The starting design was a helical minibinder of 72 residues, modelled against a DUF1033 family protein from Bacillaceae.

Target sequence: MILYQMKNLVQFIRRIRRCIFMASYSVIRMSGEAEPWWFFSDWEKDITEKMEFTNEKEAFEQFLALVRELSGEYKNRKQKKNTVAFWDEGEKVFCESCDDDLQIYHGLILMDGKDLKVFTNEEKQELQTVMENVVPR

Starting design: NEEELEILFKKMVEIAKKYGDEKIKEKLKKIEIKSPREAWRLSNLLRASGNMPPEAQEEYEELLDRVIELSQ

Predicted structure:
Amino acid sequence: MILYQMKNLVQFIRRIRRCIFMASYSVIRMSGEAEPWWFFSDWEKDITEKMEFTNEKEAFEQFLALVRELSGEYKNRKQKKNTVAFWDEGEKVFCESCDDDLQIYHGLILMDGKDLKVFTNEEKQELQTVMENVVPR
Amino acid sequence: NEEELEILFKKMVEIAKKYGDEKIKEKLKKIEIKSPREAWRLSNLLRASGNMPPEAQEEYEELLDRVIELSQ
């Protein structure tokens, strides 16, 4: 009886914690053989880090901070569909089915729930400024 | 839509044959492109060859967007 009551309490606490800390925004880091904007059916296999936020401004600022950081680390970058890819030509992985090396891409995505975040004009301009002005170290 | 996908994949292979280096052309004799992932990997190899003009790259990526959409 006591064990049954504790089990129900644990499930109740887990349910409450999930509701209280439900995230609305995600900043996602990816590394793999595809740029982030393709969203192949298995795209999530390349996720290396996922940071969740309830506050939109905090999520955007973290996304932008990572864009700035990776802009300093990699020689090449490209933005498409509100995602960003970074790469160096020398960083490749062998593809056995191709019998050749494939370019590795490091990607950043900002999600609003299950969808890509729609950027405001100000946010687009801030992103463009970082992409254009931060150079590799 | 298998028939549309087959047409799109053939167009992508034709671009690869036109702009691919000899290594890529040899691979295309041995492989058949039947999935969006395979078509994308071919794009990766084509870009590495350095012979892909911007307009051809753009055409290939539009085709890739379409095959991914149809394969969802």

The binder's third helix lay across the site, with Trp40 against the target's Trp38 and Phe40, and Arg47 paired with the target's Glu35. The fourth helix also covered target Trp38 and offered Glu61 and Asp65 to nearby lysines, while Lys23 and Lys27 on the second helix met target Asp100. All structures and outcomes here were computed rather than measured, so every verdict on binding is a prediction from a modelled interface.

The first candidate, M12Q with R37F, was predicted to be advantageous and became the working design. Position 12, in the first helix, had no lasting target contact either way. Phe37 stayed against target Phe40, giving up arginine's salt bridge to target Asp42 but also its proximity to the like-charged target Lys45. The binder shifted, bringing Val67 against target Trp38 and Ile68 against target Trp37 and Lys80. Neither replacement could be credited alone.

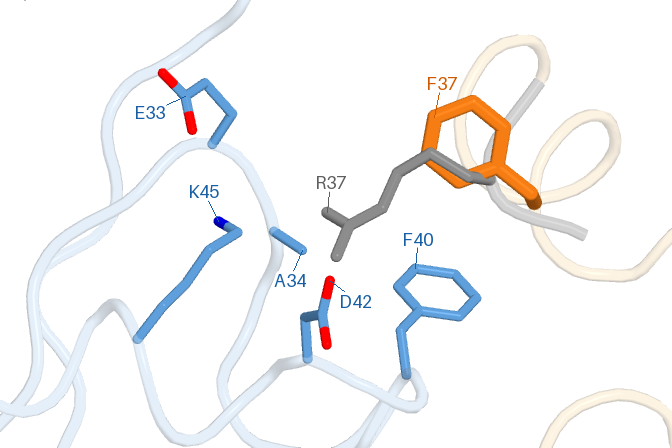
R37F near target Phe40, Asp42 and Lys45, with the old side chain gray, the new one orange and target residues blue. Each close-up shows one of several predicted models, with close polar atoms joined by dashes; the discussion ignores those that don't recur across predictions.

V67P was predicted to be severely damaging, and the binder could no longer be placed reliably. Val67 had rested against target Trp38. Proline lacks a backbone amide hydrogen and probably disrupted the fourth helix.

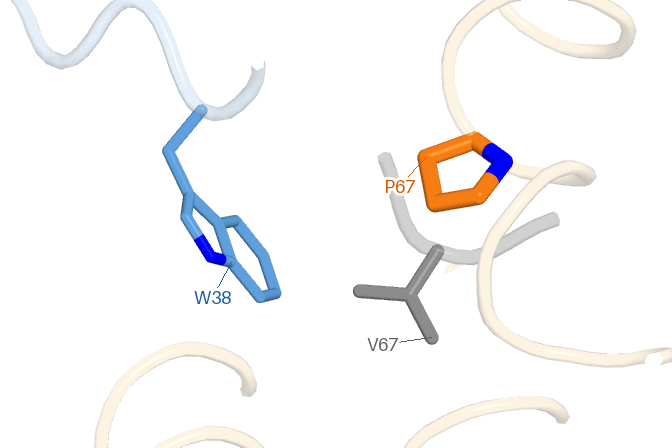
V67P laid onto the earlier design's pose, beside target Trp38.

A48E with E61A was predicted to be damaging. Glu48, on the third helix, gained a salt bridge to target Lys92, but Ala61 lost those to target Lys78 and Lys80. The new pairing apparently did not make up for the old ones.

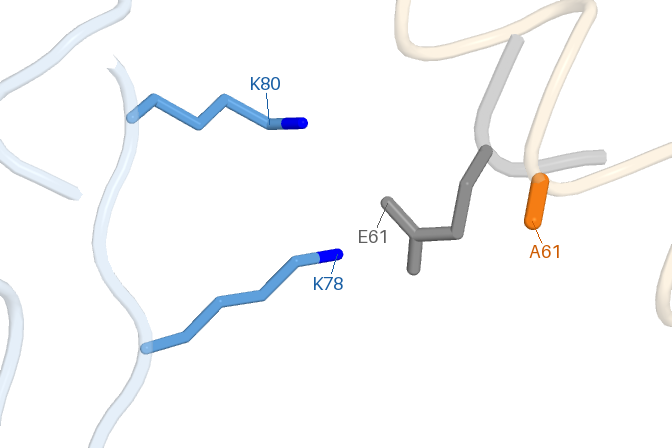
E61A with target Lys78 and Lys80.

For N44H with E61V, the prediction was heavily damaging, with no dependable pose. Asn44 had hydrogen-bonded to target Tyr105 from the third helix, and valine could not reproduce Glu61's attraction to the target lysines. Either change might have been responsible.

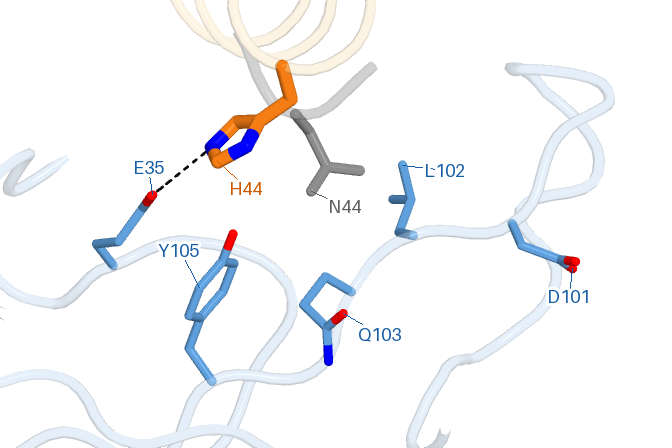
N44H among target Glu35, Leu102, Gln103 and Tyr105.

F37Y with E61F was also predicted to be severely damaging and left the placement uncertain. Tyrosine added only a hydroxyl to the ring facing target Phe40, so the loss of Glu61's charge seemed the likelier cause.

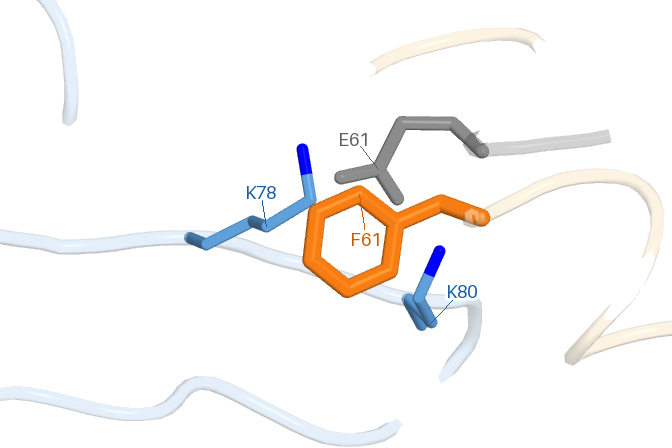
E61F laid onto the earlier design's pose, near target Lys78 and Lys80.

The pairing of P36Q and R47I was predicted to be damaging. Gln36 made fuller contact than proline with target Trp38 and Phe40, including a hydrogen bond to the former's backbone. Ile47, however, kept none of arginine's interactions: the salt bridge to target Glu35, the contact with target Trp87 and the hydrogen bond to target Tyr105. That loss plausibly outweighed the gain.

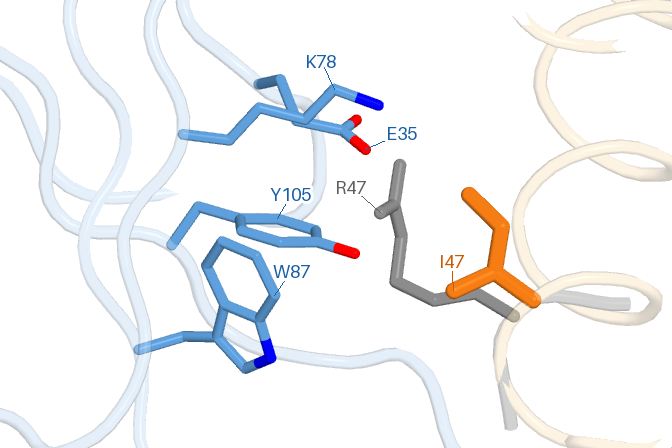
R47I with target Glu35, Lys78, Trp87 and Tyr105.

On its own, K23F was predicted to be highly damaging. Lys23 had formed a salt bridge with target Asp100, whereas phenylalanine found no stable partner, and Val67 lost touch with target Trp38. The second helix appeared to need a positive charge here.

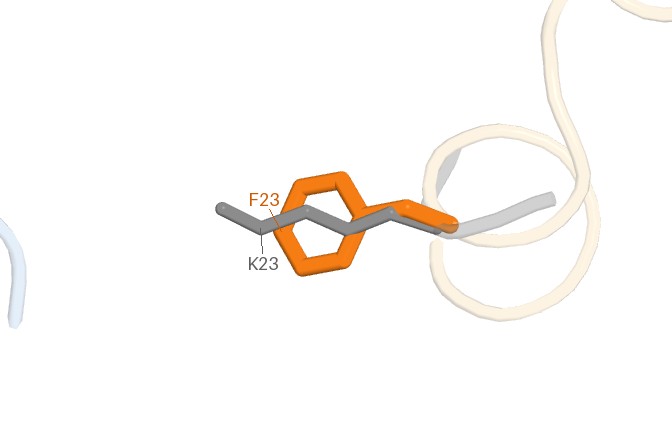
K23F with the old binder laid onto the new pose and no target residue close enough to draw.

Q72M was predicted to be tolerated, making no real difference, and was not kept. The binder's last residue traded a hydrogen bond to the backbone of target Trp37 for nonpolar contact with target Phe39 and Leu116, apparently an even exchange.

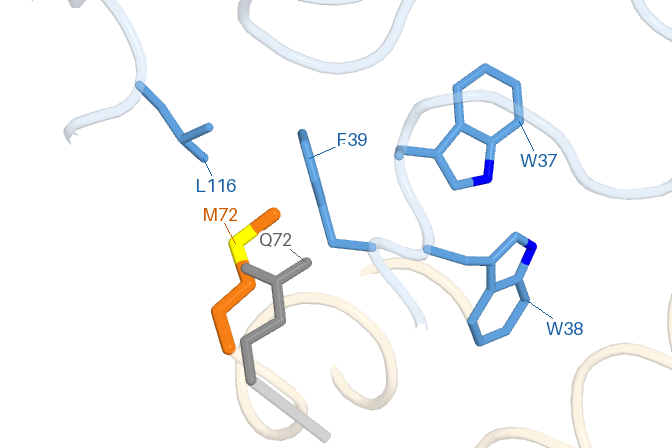
Q72M among target Trp37, Trp38, Phe39 and Leu116.

Together, N44M and S71I were predicted to be damaging. Met44 leaned on target Leu102 instead of hydrogen-bonding to target Tyr105. Ile71, late in the fourth helix, reached target Trp38 as Val67 lost it. Extra hydrophobic surface seemed a poor substitute for the contacts given up.

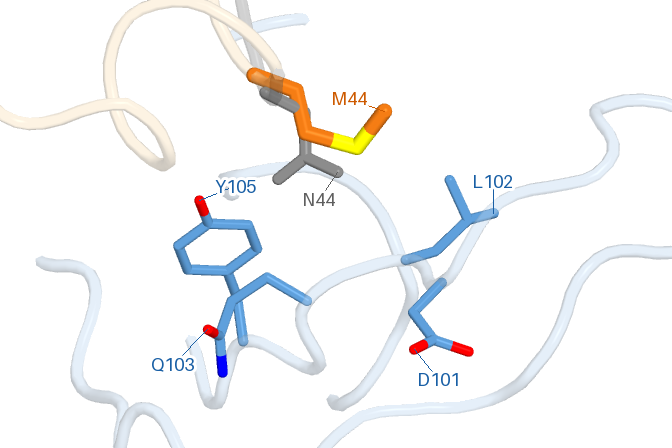
N44M near target Leu102, Gln103 and Tyr105.

The single replacement D65A was predicted to be damaging. Alanine lost the salt bridge to target Lys80 and only grazed target Trp38. The binder shifted, Val67 left that tryptophan, and Ile68 moved from target Trp37 and Lys80 to target Phe40. Asp65 probably helped hold the fourth helix in position.

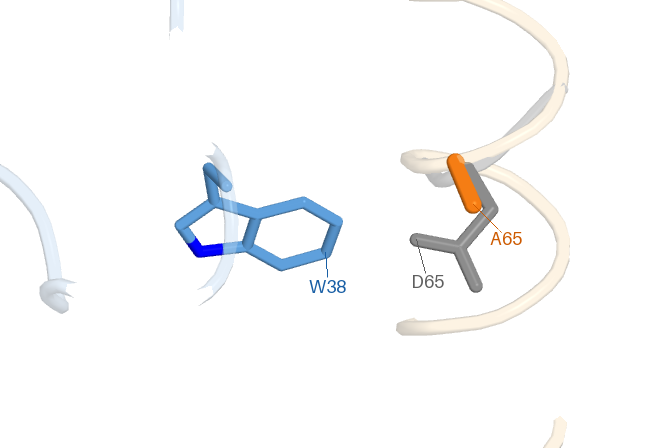
D65A beside target Trp38, with the old binder laid onto the new pose.

S43I with L64K was predicted to be severely damaging and yielded no trustworthy placement. Ser43 and Leu64 had each only brushed target Trp38, so lost contacts explained little. Added bulk or charge beside that ring may have been unwelcome.

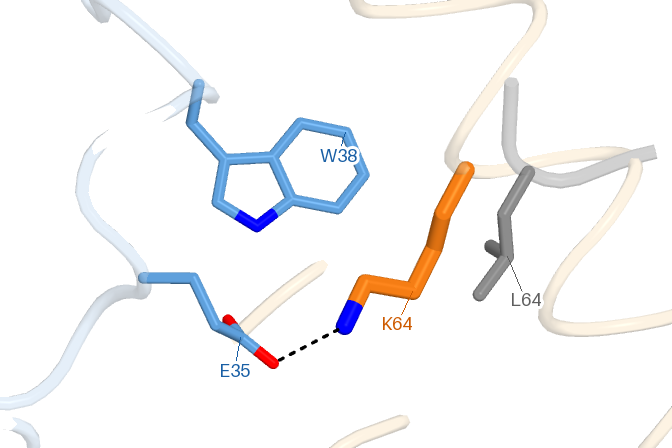
L64K near target Glu35 and Trp38.

The combination of R47K and D65E was predicted to be strongly damaging, although both charges were preserved. Glu65 still paired with target Lys80, but Lys47 scarcely reached target Glu35 and lost target Trp87 and Tyr105, and the pose shifted. Arginine's broad guanidinium group may have mattered beyond its charge, though the longer acid could also have contributed.

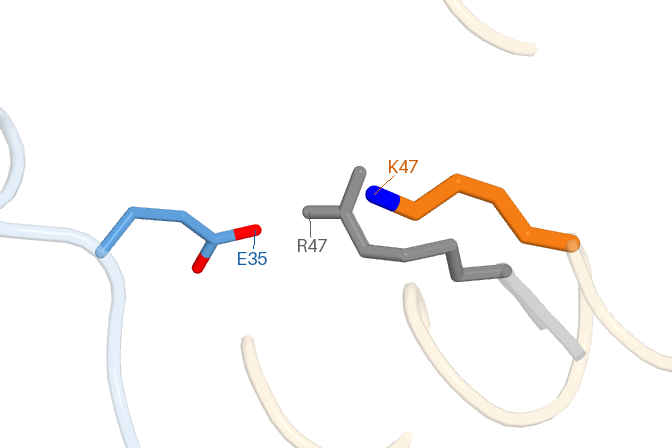
R47K near target Glu35, with the old binder laid onto the new pose.

With W40R and R41E, the candidate was predicted to be severely damaging, and its pose was unresolved. Trp40 had touched target Glu33, Ala34, Trp38 and Phe40 and hydrogen-bonded to target Glu35, while Arg41 had touched target Cys98. The pair put a positive charge beside aromatic rings and a negative one near an acidic stretch of the target, either of which might have hurt.

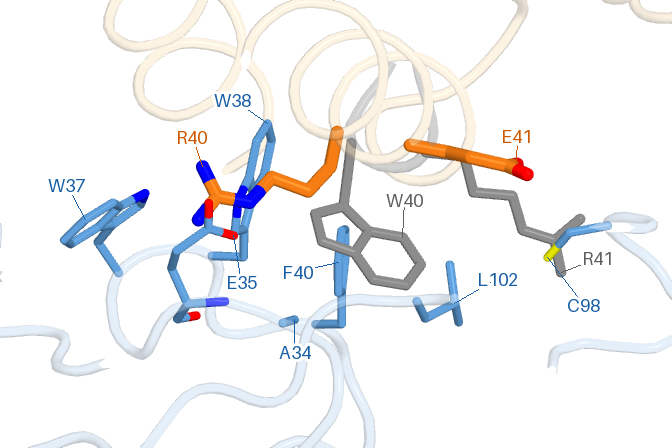
W40R and R41E laid onto the earlier design's pose, near target Glu35, Trp38, Phe40 and Cys98.

R41V alone was predicted to be very damaging, again without a credible pose. Losing the contact with target Cys98 hardly explained so large an effect. Short, branched valine may have lacked reach, and it is also less suited to a helix.

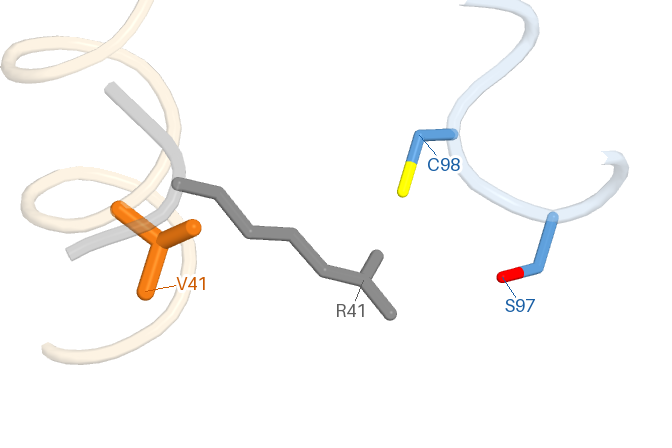
R41V laid onto the earlier design's pose, beside target Ser97 and Cys98.

E61F with L64M was predicted to be severely damaging, leaving the binder's position in doubt. Methionine was a mild change at the edge of target Trp38, so suspicion again fell on removing the acid that faced target Lys78 and Lys80.

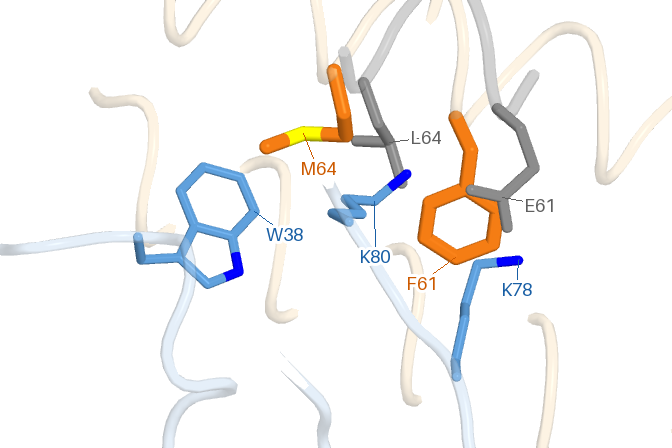
E61F and L64M laid onto the earlier design's pose, with target Trp38, Lys78 and Lys80.

W40A was predicted to be highly advantageous and became the working design. Alanine gave up the contacts with target Glu33, Ala34 and Glu35 but still met target Trp38 and Phe40. Meanwhile Lys23 settled against target Asp100, Arg41 reached target Leu102, and Asn44 hydrogen-bonded to the backbone of target Glu33. Despite its extensive contacts, the tryptophan had probably kept the third helix from seating well.

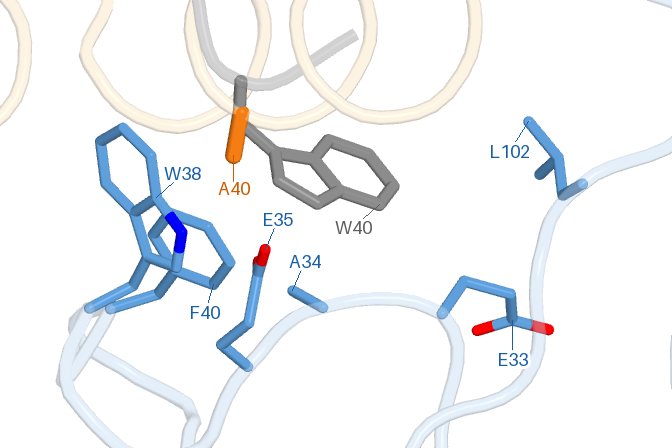
W40A among target Glu33, Ala34, Glu35, Trp38 and Phe40.

F37R with R41Y was predicted to be advantageous, and both were carried forward. The restored Arg37 touched target Phe40 and paired with target Asp42, although it again lay near target Lys45. Tyr41 left target Cys98, kept target Leu102, and rested against target Asp100 with a hydrogen bond, suiting a patch both nonpolar and acidic. Lys27 exchanged its salt bridge to that aspartate for close contact and a hydrogen bond to the backbone of target Asp99, and Asn44 returned to target Tyr105. The share of each replacement was unclear.

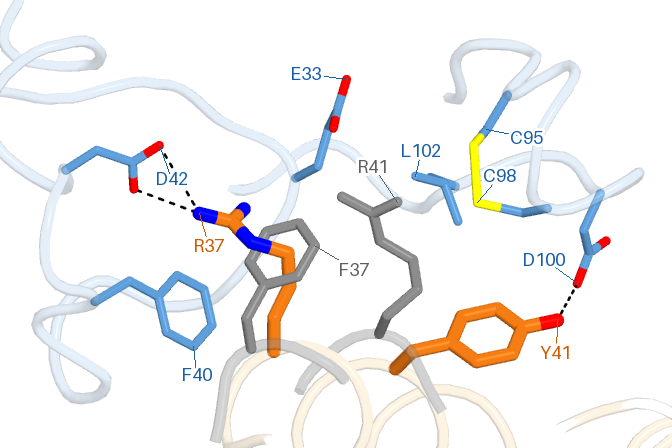
R41Y and F37R with target Phe40, Asp42, Cys98, Asp100 and Leu102.

For R37K with R47Q, the outcome was predicted to be strongly damaging. Lys37 retained target Phe40 and Asp42 while avoiding target Lys45. Gln47 kept target Trp87 but lost target Glu35 and Tyr105, and Asn44 lost that tyrosine too. Position 47 was the likelier source of harm, even though arginine there had been close to the like-charged target Lys78.

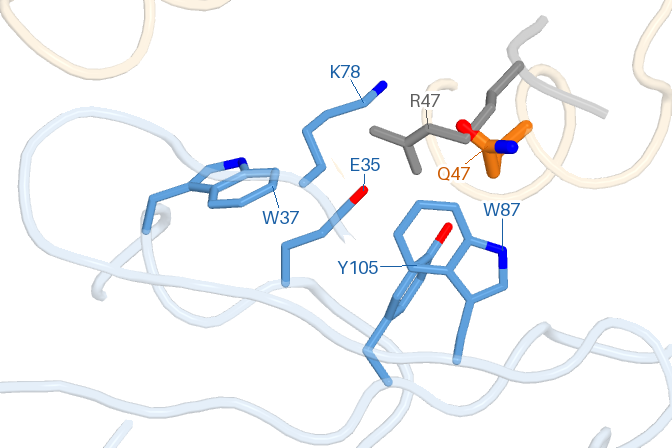
R47Q with target Glu35, Lys78, Trp87 and Tyr105.

A40Y was predicted to be damaging. Tyrosine regained tryptophan-like contacts with target Ala34 and Glu35, including a hydrogen bond to the latter, but the binder shifted. Ala39 left target Trp38, Asn44 left target Tyr105, and Lys27 eased away from target Asp100. This supported the inference that bulk at position 40 cost more than it earned.

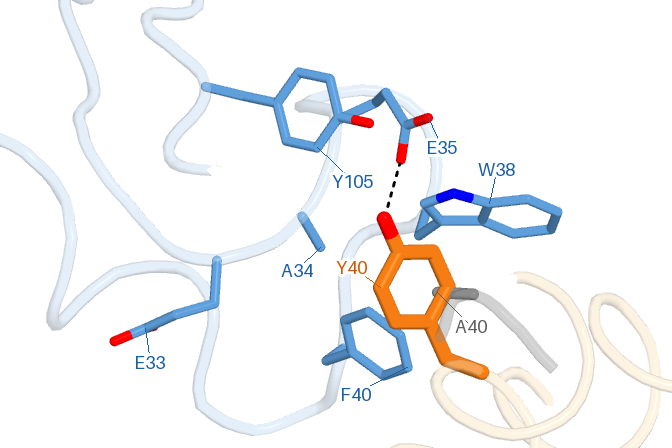
A40Y among target Ala34, Glu35, Trp38, Phe40 and Tyr105.

The best design overall carried M12Q, W40A and R41Y, with position 37 back at arginine. Its modelled interface was confident, and it was predicted to be far better than the start.

Final design: NEEELEILFKKQVEIAKKYGDEKIKEKLKKIEIKSPREAAYLSNLLRASGNMPPEAQEEYEELLDRVIELSQ

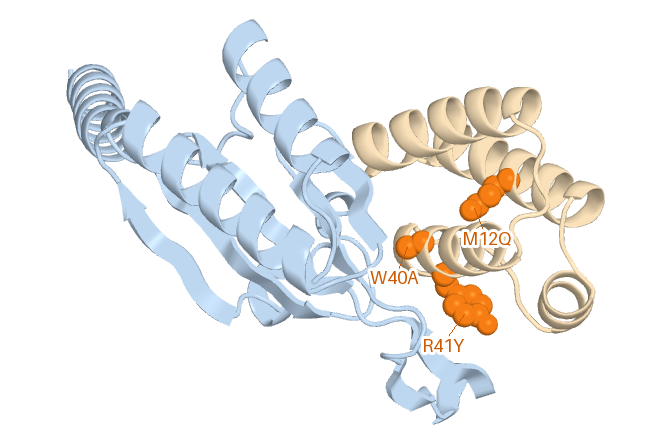
The final complex, with the target pale blue, the binder pale orange and side chains that differ from the start as orange spheres.

For this target, the predictions favored a close nonpolar fit over its Trp38 and Phe40, surrounded by matched charges. Binder position 40 did best when small, with Pro36, Ala39, Leu64 and Ile68 completing the cover. Position 41 suited a tyrosine spanning target Asp100 and Leu102, while either phenylalanine or arginine at 37 could meet target Phe40. Around this centre, the predictions favored Lys23 for target Asp100, Asn44 for target Tyr105, Arg47 for target Glu35, Trp87 and Tyr105, and the acids Glu61 and Asp65 for the target's Lys78 and Lys80 patch. The evidence for 23 and 65 came from single replacements, whereas 44, 47 and 61 were only ever changed in pairs. Position 72 accepted either glutamine or methionine. The predictions argued against bulk at 40, valine at 41, proline within the fourth helix, and trading the surrounding salt bridges and hydrogen bonds for hydrophobic side chains.